Designing a minibinder against a helix-turn-helix regulator

How does a small helical protein hold on to a surface that mixes aromatic rings with charged and polar groups? The rings offer nonpolar area to cover, but any polar group buried along with them gives up water and needs a new partner. This is the problem posed by our target, a helix-turn-helix transcriptional regulator from Nocardioidaceae.

Target sequence: MTDIPRAREGGQRERLLRVDEVAKWTGVSEYTLRYWRSLSFGDDPQYVGPPSAKFGKRIVYRESDVQEWIDAQFEKATG

Starting binder, 68 residues: SRERAAEELSDIFLDMAKHLGTSDPDEVAKHFTPDMVKYFVEVLKDFKGPVYQAIYAAMKRQYELYQQ

All structures and outcomes here are computer predictions, and none has been measured. The site centers on a helical stretch of the target from Tyr31 to Phe41, followed by a loop carrying Gly42 and Asp43. The binder faces it with helices 1 and 3. Mutations always refer to the binder, and each variant is built on and compared with the working design, meaning the best so far.

Variant 1. With M36L, binding is expected to decrease sharply. The binder's Met36, in helix 3, lies against the target's Thr32 and Tyr35, whereas the leucine version cannot be placed on the target reliably. Both residues are hydrophobic, so shape may matter here: methionine is long and flexible, while leucine is shorter and branched.

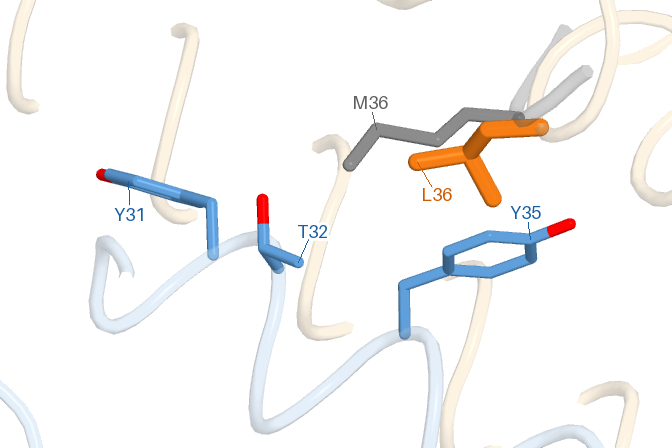
M36L near the target's Tyr31, Thr32 and Tyr35, with the old side chain in gray, the new one in orange and target residues in blue. Only one of the repeated predictions is pictured each time, with dashes for its possible hydrogen bonds; some don't hold up in repeat predictions, and the text doesn't count them.

Variant 2. S1D makes for a worse predicted binder. Ser1, at the binder's N-terminus, forms a backbone-to-backbone hydrogen bond with the target's Phe41. Aspartate keeps that bond while adding negative charge, so the contacts do not explain the decline.

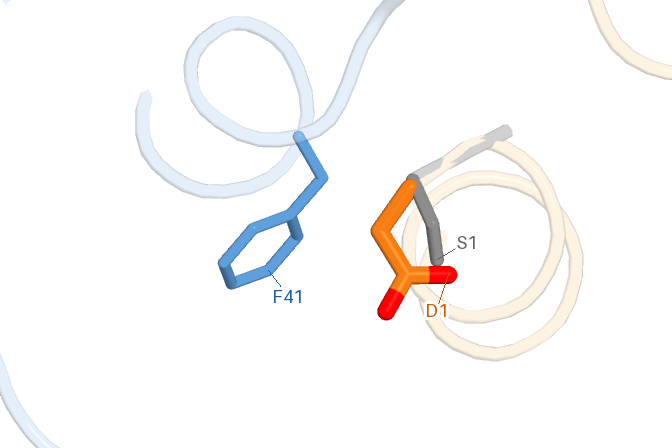
S1D beside the target's Phe41.

Variant 3. S1L and D15E, placed together in the working design, shift predicted binding very unfavorably. Beforehand, the binder's Ser1 bonds to the backbone of the target's Phe41, and its Asp15, in helix 1, forms a salt bridge with the target's Arg34. Afterward, no dependable arrangement emerges. Glutamate preserves the charge but lengthens the side chain, and leucine makes the terminus greasier; either could be responsible.

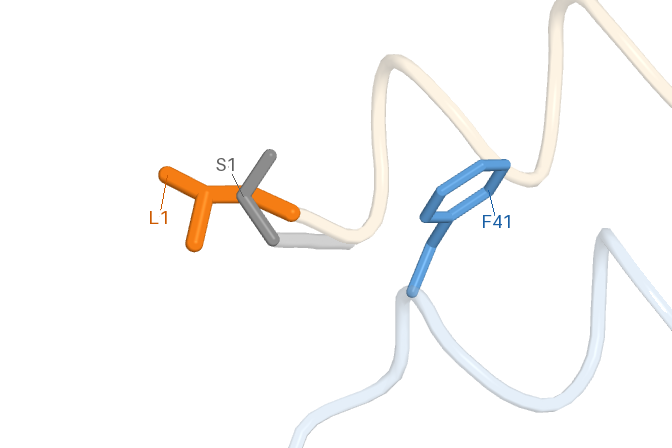
S1L beside the target's Phe41.

Variant 4. If A5L is applied, modelled binding goes down. The binder's Ala5, in helix 1, rests against the target's Phe41, and leucine reaches Ser38 as well. However, the binder's Ser1 loses its hydrogen bond to Phe41, and its Arg2 loses both contact and salt bridge with the target's Asp43. The extra bulk probably pushes the start of the helix out of place.

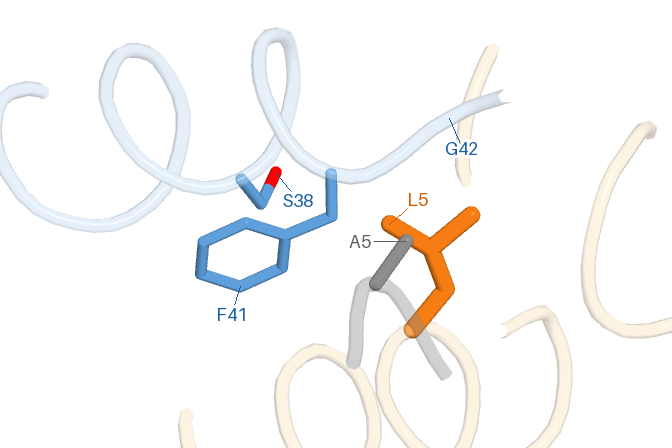
A5L with the target's Ser38, Phe41 and Gly42.

Variant 5. The binder bearing R2M and M16A is predicted to underperform the working design by a wide margin. At position 2, methionine touches the target's Gly42 and Asp43 but cannot reproduce arginine's salt bridge. At position 16, further along helix 1, alanine still meets the target's Tyr31, though with much less nonpolar surface to offer. This pairing cannot separate the two effects.

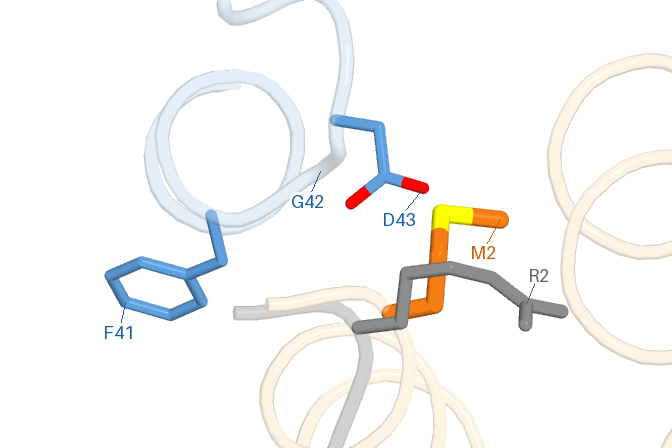
R2M with the target's Phe41, Gly42 and Asp43.

Variant 6. For M36R, the prediction is a large regression. Methionine's fit against the target's Thr32 and Tyr35 gives way to an uncertain placement of the binder. Arginine has length and flexibility, but ends in a charged group that is costly to bury. Taken with leucine, this suggests that the position needs a side chain both slender and nonpolar.

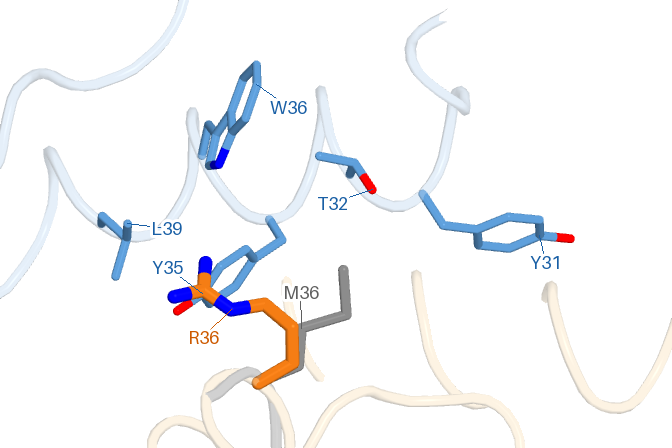
M36R, overlaid on the earlier design's pose, with the target's Tyr31, Thr32, Tyr35, Trp36 and Leu39.

Variant 7. Once A5I is introduced, binding is expected to decrease. Isoleucine keeps alanine's contact with the target's Phe41, and the binder's Ile12 now reaches the target's Tyr31. In exchange, the binder's Arg2 parts from the target's Asp43, and its Leu9 from the target's Ser38. As with leucine, a larger residue seems to reseat helix 1.

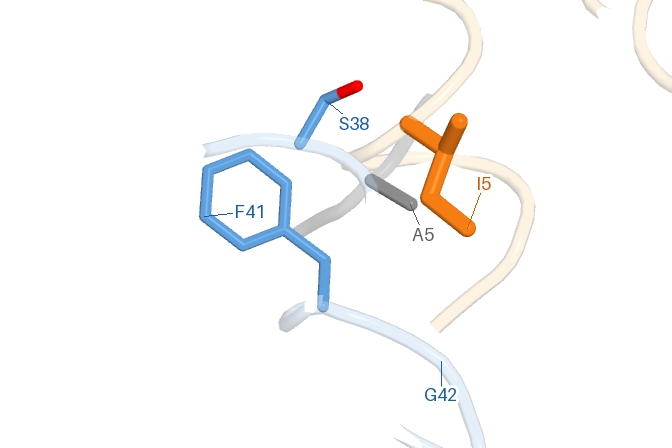
A5I with the target's Ser38, Phe41 and Gly42.

Variant 8. I12V with D15F makes for a much worse predicted binder. In the working design, both helix 1 residues engage the target's Arg34, Ile12 by close contact and Asp15 by a salt bridge. Valine trims the first, phenylalanine removes the charge of the second, and the complex no longer has a well-defined geometry. Leaving the arginine poorly partnered is a plausible cause, but neither mutation is tested alone.

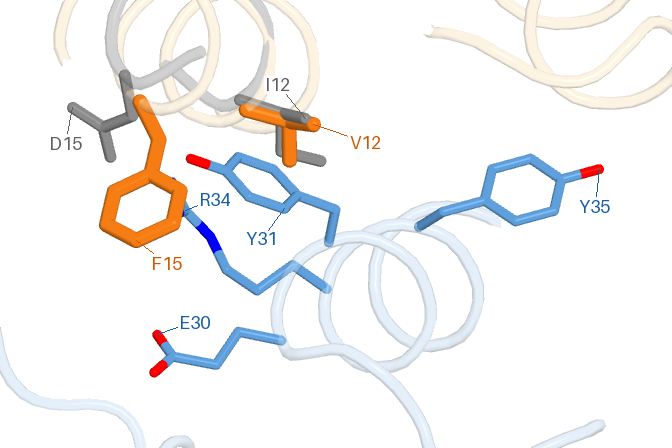
I12V and D15F, overlaid on the earlier design's pose, with the target's Glu30, Tyr31, Arg34 and Tyr35.

Variant 9. R4Q and F47M together shift predicted binding favorably. The binder's Arg4, in helix 1, touches the target's Phe41 but also sits near the target's Arg37, another positive charge. Neutral glutamine retains the ring contact without that repulsion. Position 47 lies in a binder loop and has no lasting contact with the target as either residue. Relief of repulsion is the natural inference, although F47M may contribute. Both mutations enter the working design.

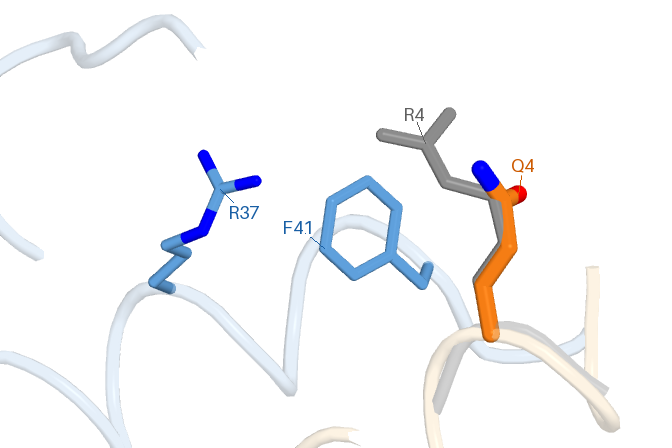
R4Q with the target's Arg37 and Phe41.

Variant 10. If R2I is applied, modelled binding stays about flat. The salt bridge from the binder's Arg2 to the target's Asp43 disappears, but isoleucine lies against that aspartate and forms a backbone hydrogen bond with the target's Phe41. The ion pair is apparently replaceable, and the working design keeps Arg2.

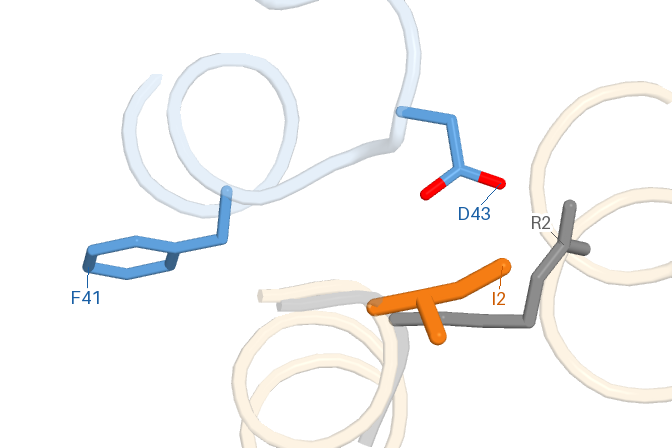
R2I with the target's Phe41 and Asp43.

Variant 11. The binder bearing D11E is predicted to perform much like the working design. Its Asp11, in helix 1, only grazes the target's Arg34, and the longer glutamate brushes Lys54 too. Such marginal contacts probably contribute little, even between opposite charges. Asp11 stays.

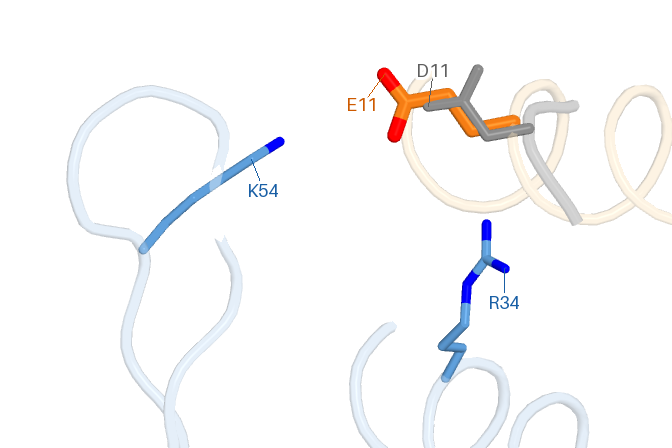
D11E with the target's Arg34 and Lys54.

Variant 12. For R2H with Q4N, the prediction is a regression. Histidine trades the salt bridge to the target's Asp43 for a hydrogen bond and close contact, while the shorter asparagine still touches the target's Phe41. Nearby, the binder's Glu8 loses its contact with Phe41 and its salt bridge to the target's Lys54. These indirect losses may explain the result, though they cannot be assigned to either mutation.

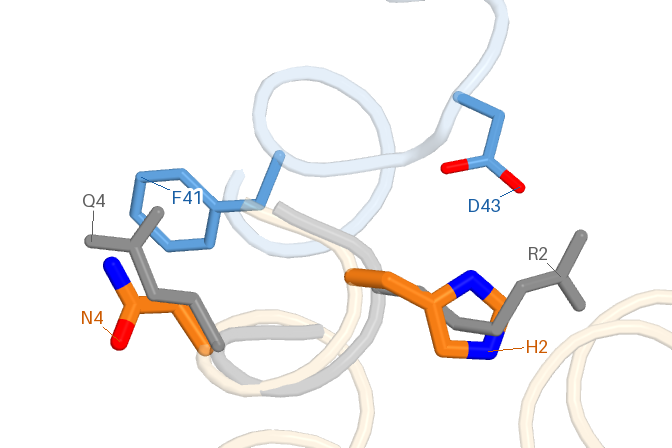
R2H and Q4N with the target's Phe41 and Asp43.

Variant 13. With R2N, binding is expected to stay roughly level. In place of arginine's salt bridge, asparagine sits against the target's Asp43 and hydrogen bonds to its side chain and backbone. Again a neutral residue seems able to compensate, but without a gain the mutation is not kept.

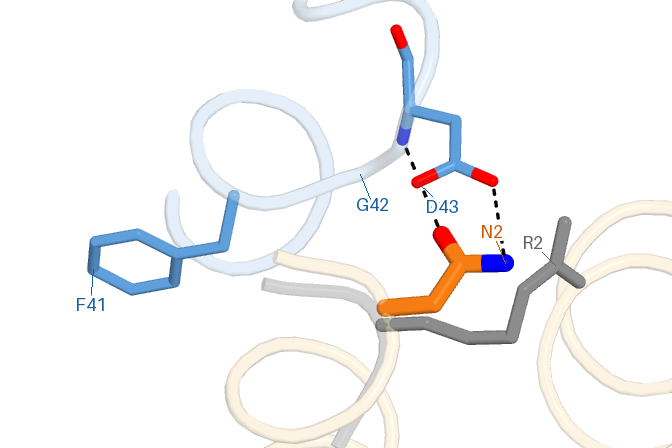
R2N with the target's Phe41, Gly42 and Asp43.

Variant 14. V51T makes for a better predicted binder. Position 51 is in the binder's helix 4, where neither valine nor threonine makes sustained contact with the target, so the contacts offer no explanation. Replacing a methyl group with a hydroxyl might act through the binder's own fold. The mutation is carried forward.

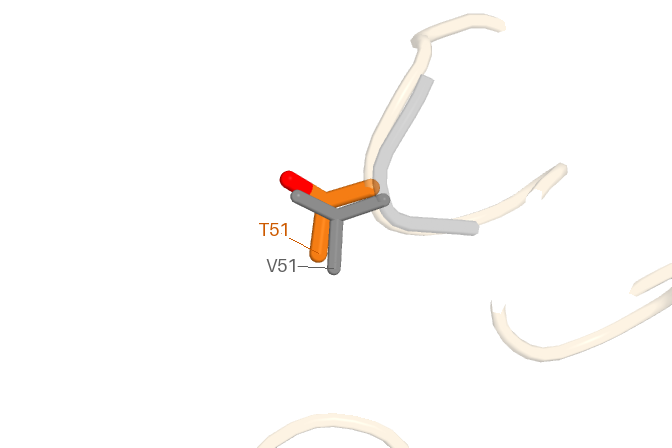
V51T, with no target residue near enough to be drawn.

Variant 15. E8W and D35V, placed in the working design, shift predicted binding very unfavorably. The binder's Glu8 lies against the target's Arg37, Ser38 and Phe41 and forms salt bridges with Arg37 and Lys54. Its Asp35, in helix 3, only skims the target's Tyr35. With both replaced, the binder finds no convincing position. A bulky, neutral tryptophan in place of a well-paired charge is the likelier cause, but D35V cannot be excluded.

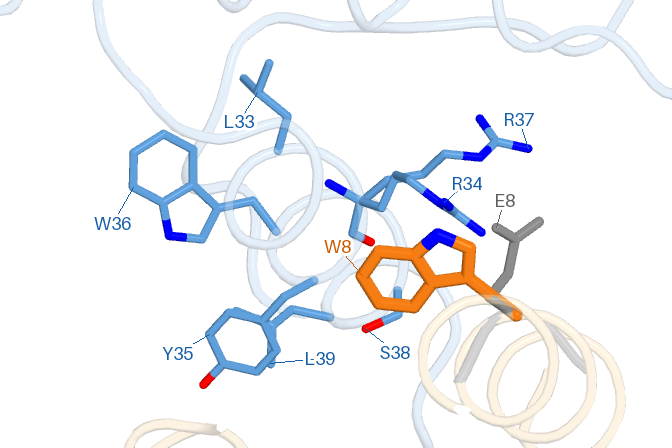
E8W, overlaid on the earlier design's pose, with target residues including Arg34, Tyr35, Arg37 and Ser38.

Variant 16. If A5R is applied, modelled binding goes down steeply. Arginine still touches the target's Phe41, but the binder's Ser1 loses its hydrogen bond there, and its Arg2 loses the bridge to the target's Asp43. The binder's Glu8 also switches from the target's Lys54 to Arg34. Since the Arg2 bridge is replaceable, its loss is probably a symptom of a crowded, displaced helix.

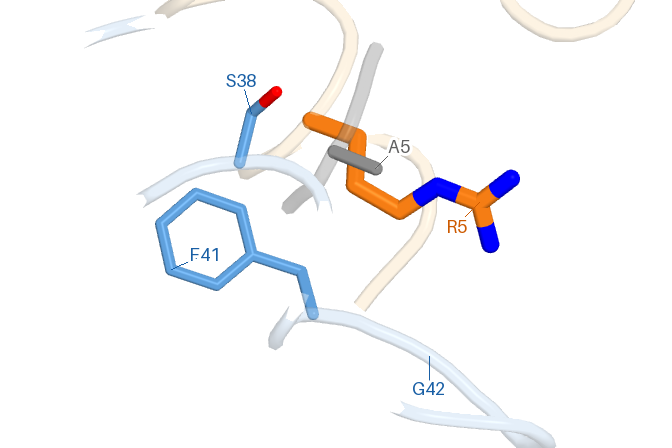
A5R with the target's Ser38, Phe41 and Gly42.

Variant 17. The binder bearing Y39E is predicted to fall far short of the working design. Its Tyr39, in helix 3, lies against the target's Tyr35, Ser38 and Leu39 and hydrogen bonds to the Ser38 backbone. Glutamate still reaches Tyr35 and Leu39 but loses Ser38 entirely, and the binder's Met36 slips off the target's Thr32. A carboxylate presumably suits this largely nonpolar patch poorly, and it cannot donate a hydrogen bond as tyrosine does.

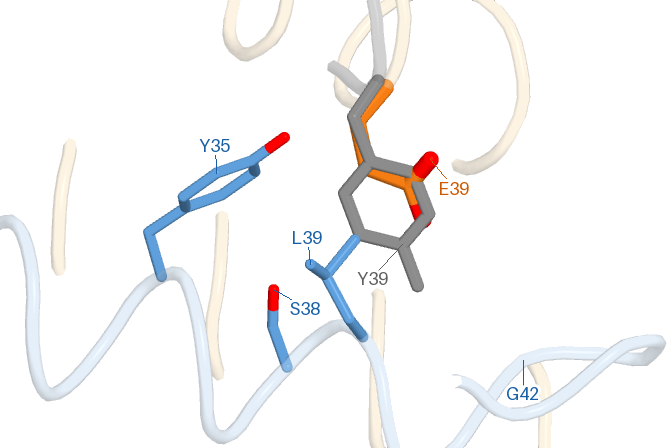
Y39E with the target's Tyr35, Ser38, Leu39 and Gly42.

Variant 18. For A5F, the prediction is a large regression. Alanine fits against the target's Phe41, but with phenylalanine the binder has no reliable docked position. Pairing aromatic rings can be favorable, yet there appears to be no room here, consistent with the other enlargements at position 5.

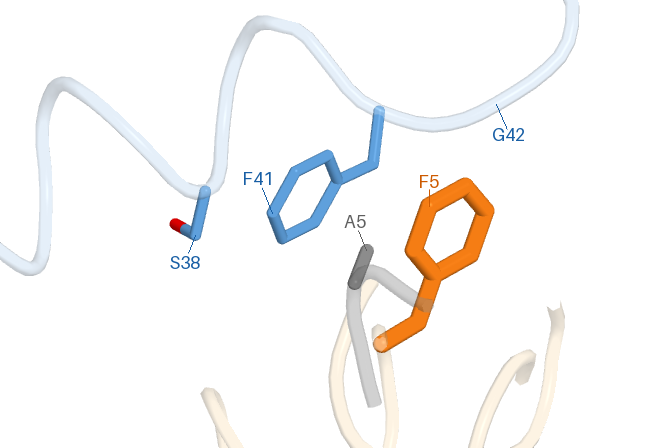
A5F with the target's Ser38, Phe41 and Gly42.

The best design overall is variant 14, which carries R4Q, F47M and V51T. It is predicted to bind far better than the starting binder, and its interface is modelled with confidence.

Final binder: SREQAAEELSDIFLDMAKHLGTSDPDEVAKHFTPDMVKYFVEVLKDMKGPTYQAIYAAMKRQYELYQQ

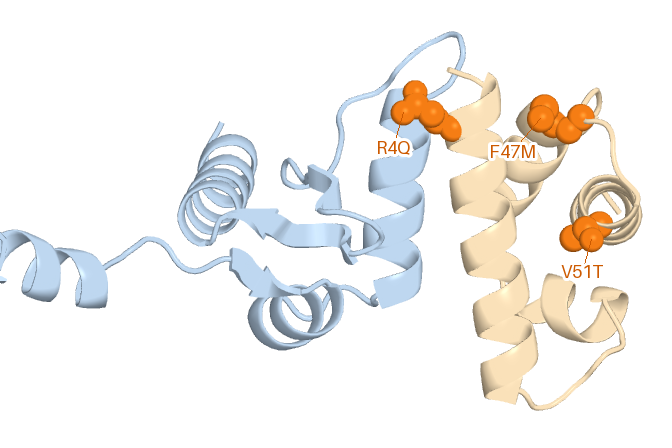
The final complex, with the target in pale blue, the binder in pale orange and the side chains that differ from the start as orange spheres.

What does this target want? On binder helix 3, the predictions favor slender, nonpolar Met36 against the target's Thr32 and Tyr35, and aromatic Tyr39, which combines surface contact with a hydrogen bond to the target's Ser38 backbone. On helix 1, they favor a small residue at position 5, against the target's Phe41.

The preferred design also sets acidic Glu8 and Asp15 opposite the target's Arg37, Lys54 and Arg34, and neutral Gln4 against its Phe41. The binder's hydrophobic Leu9, Ile12 and Met16 cover the target's Ser38, Arg34 and Tyr31. Support for these choices is weaker, coming from paired mutations or, for Leu9, contacts alone. Binder position 2 accepts arginine, isoleucine or asparagine, position 11 takes either acid, and Thr51 is favored away from the interface.

The predictions argue against bulk at binder position 5, branching or charge at 36, acids at 1 and 39, and probably positive charge at 4.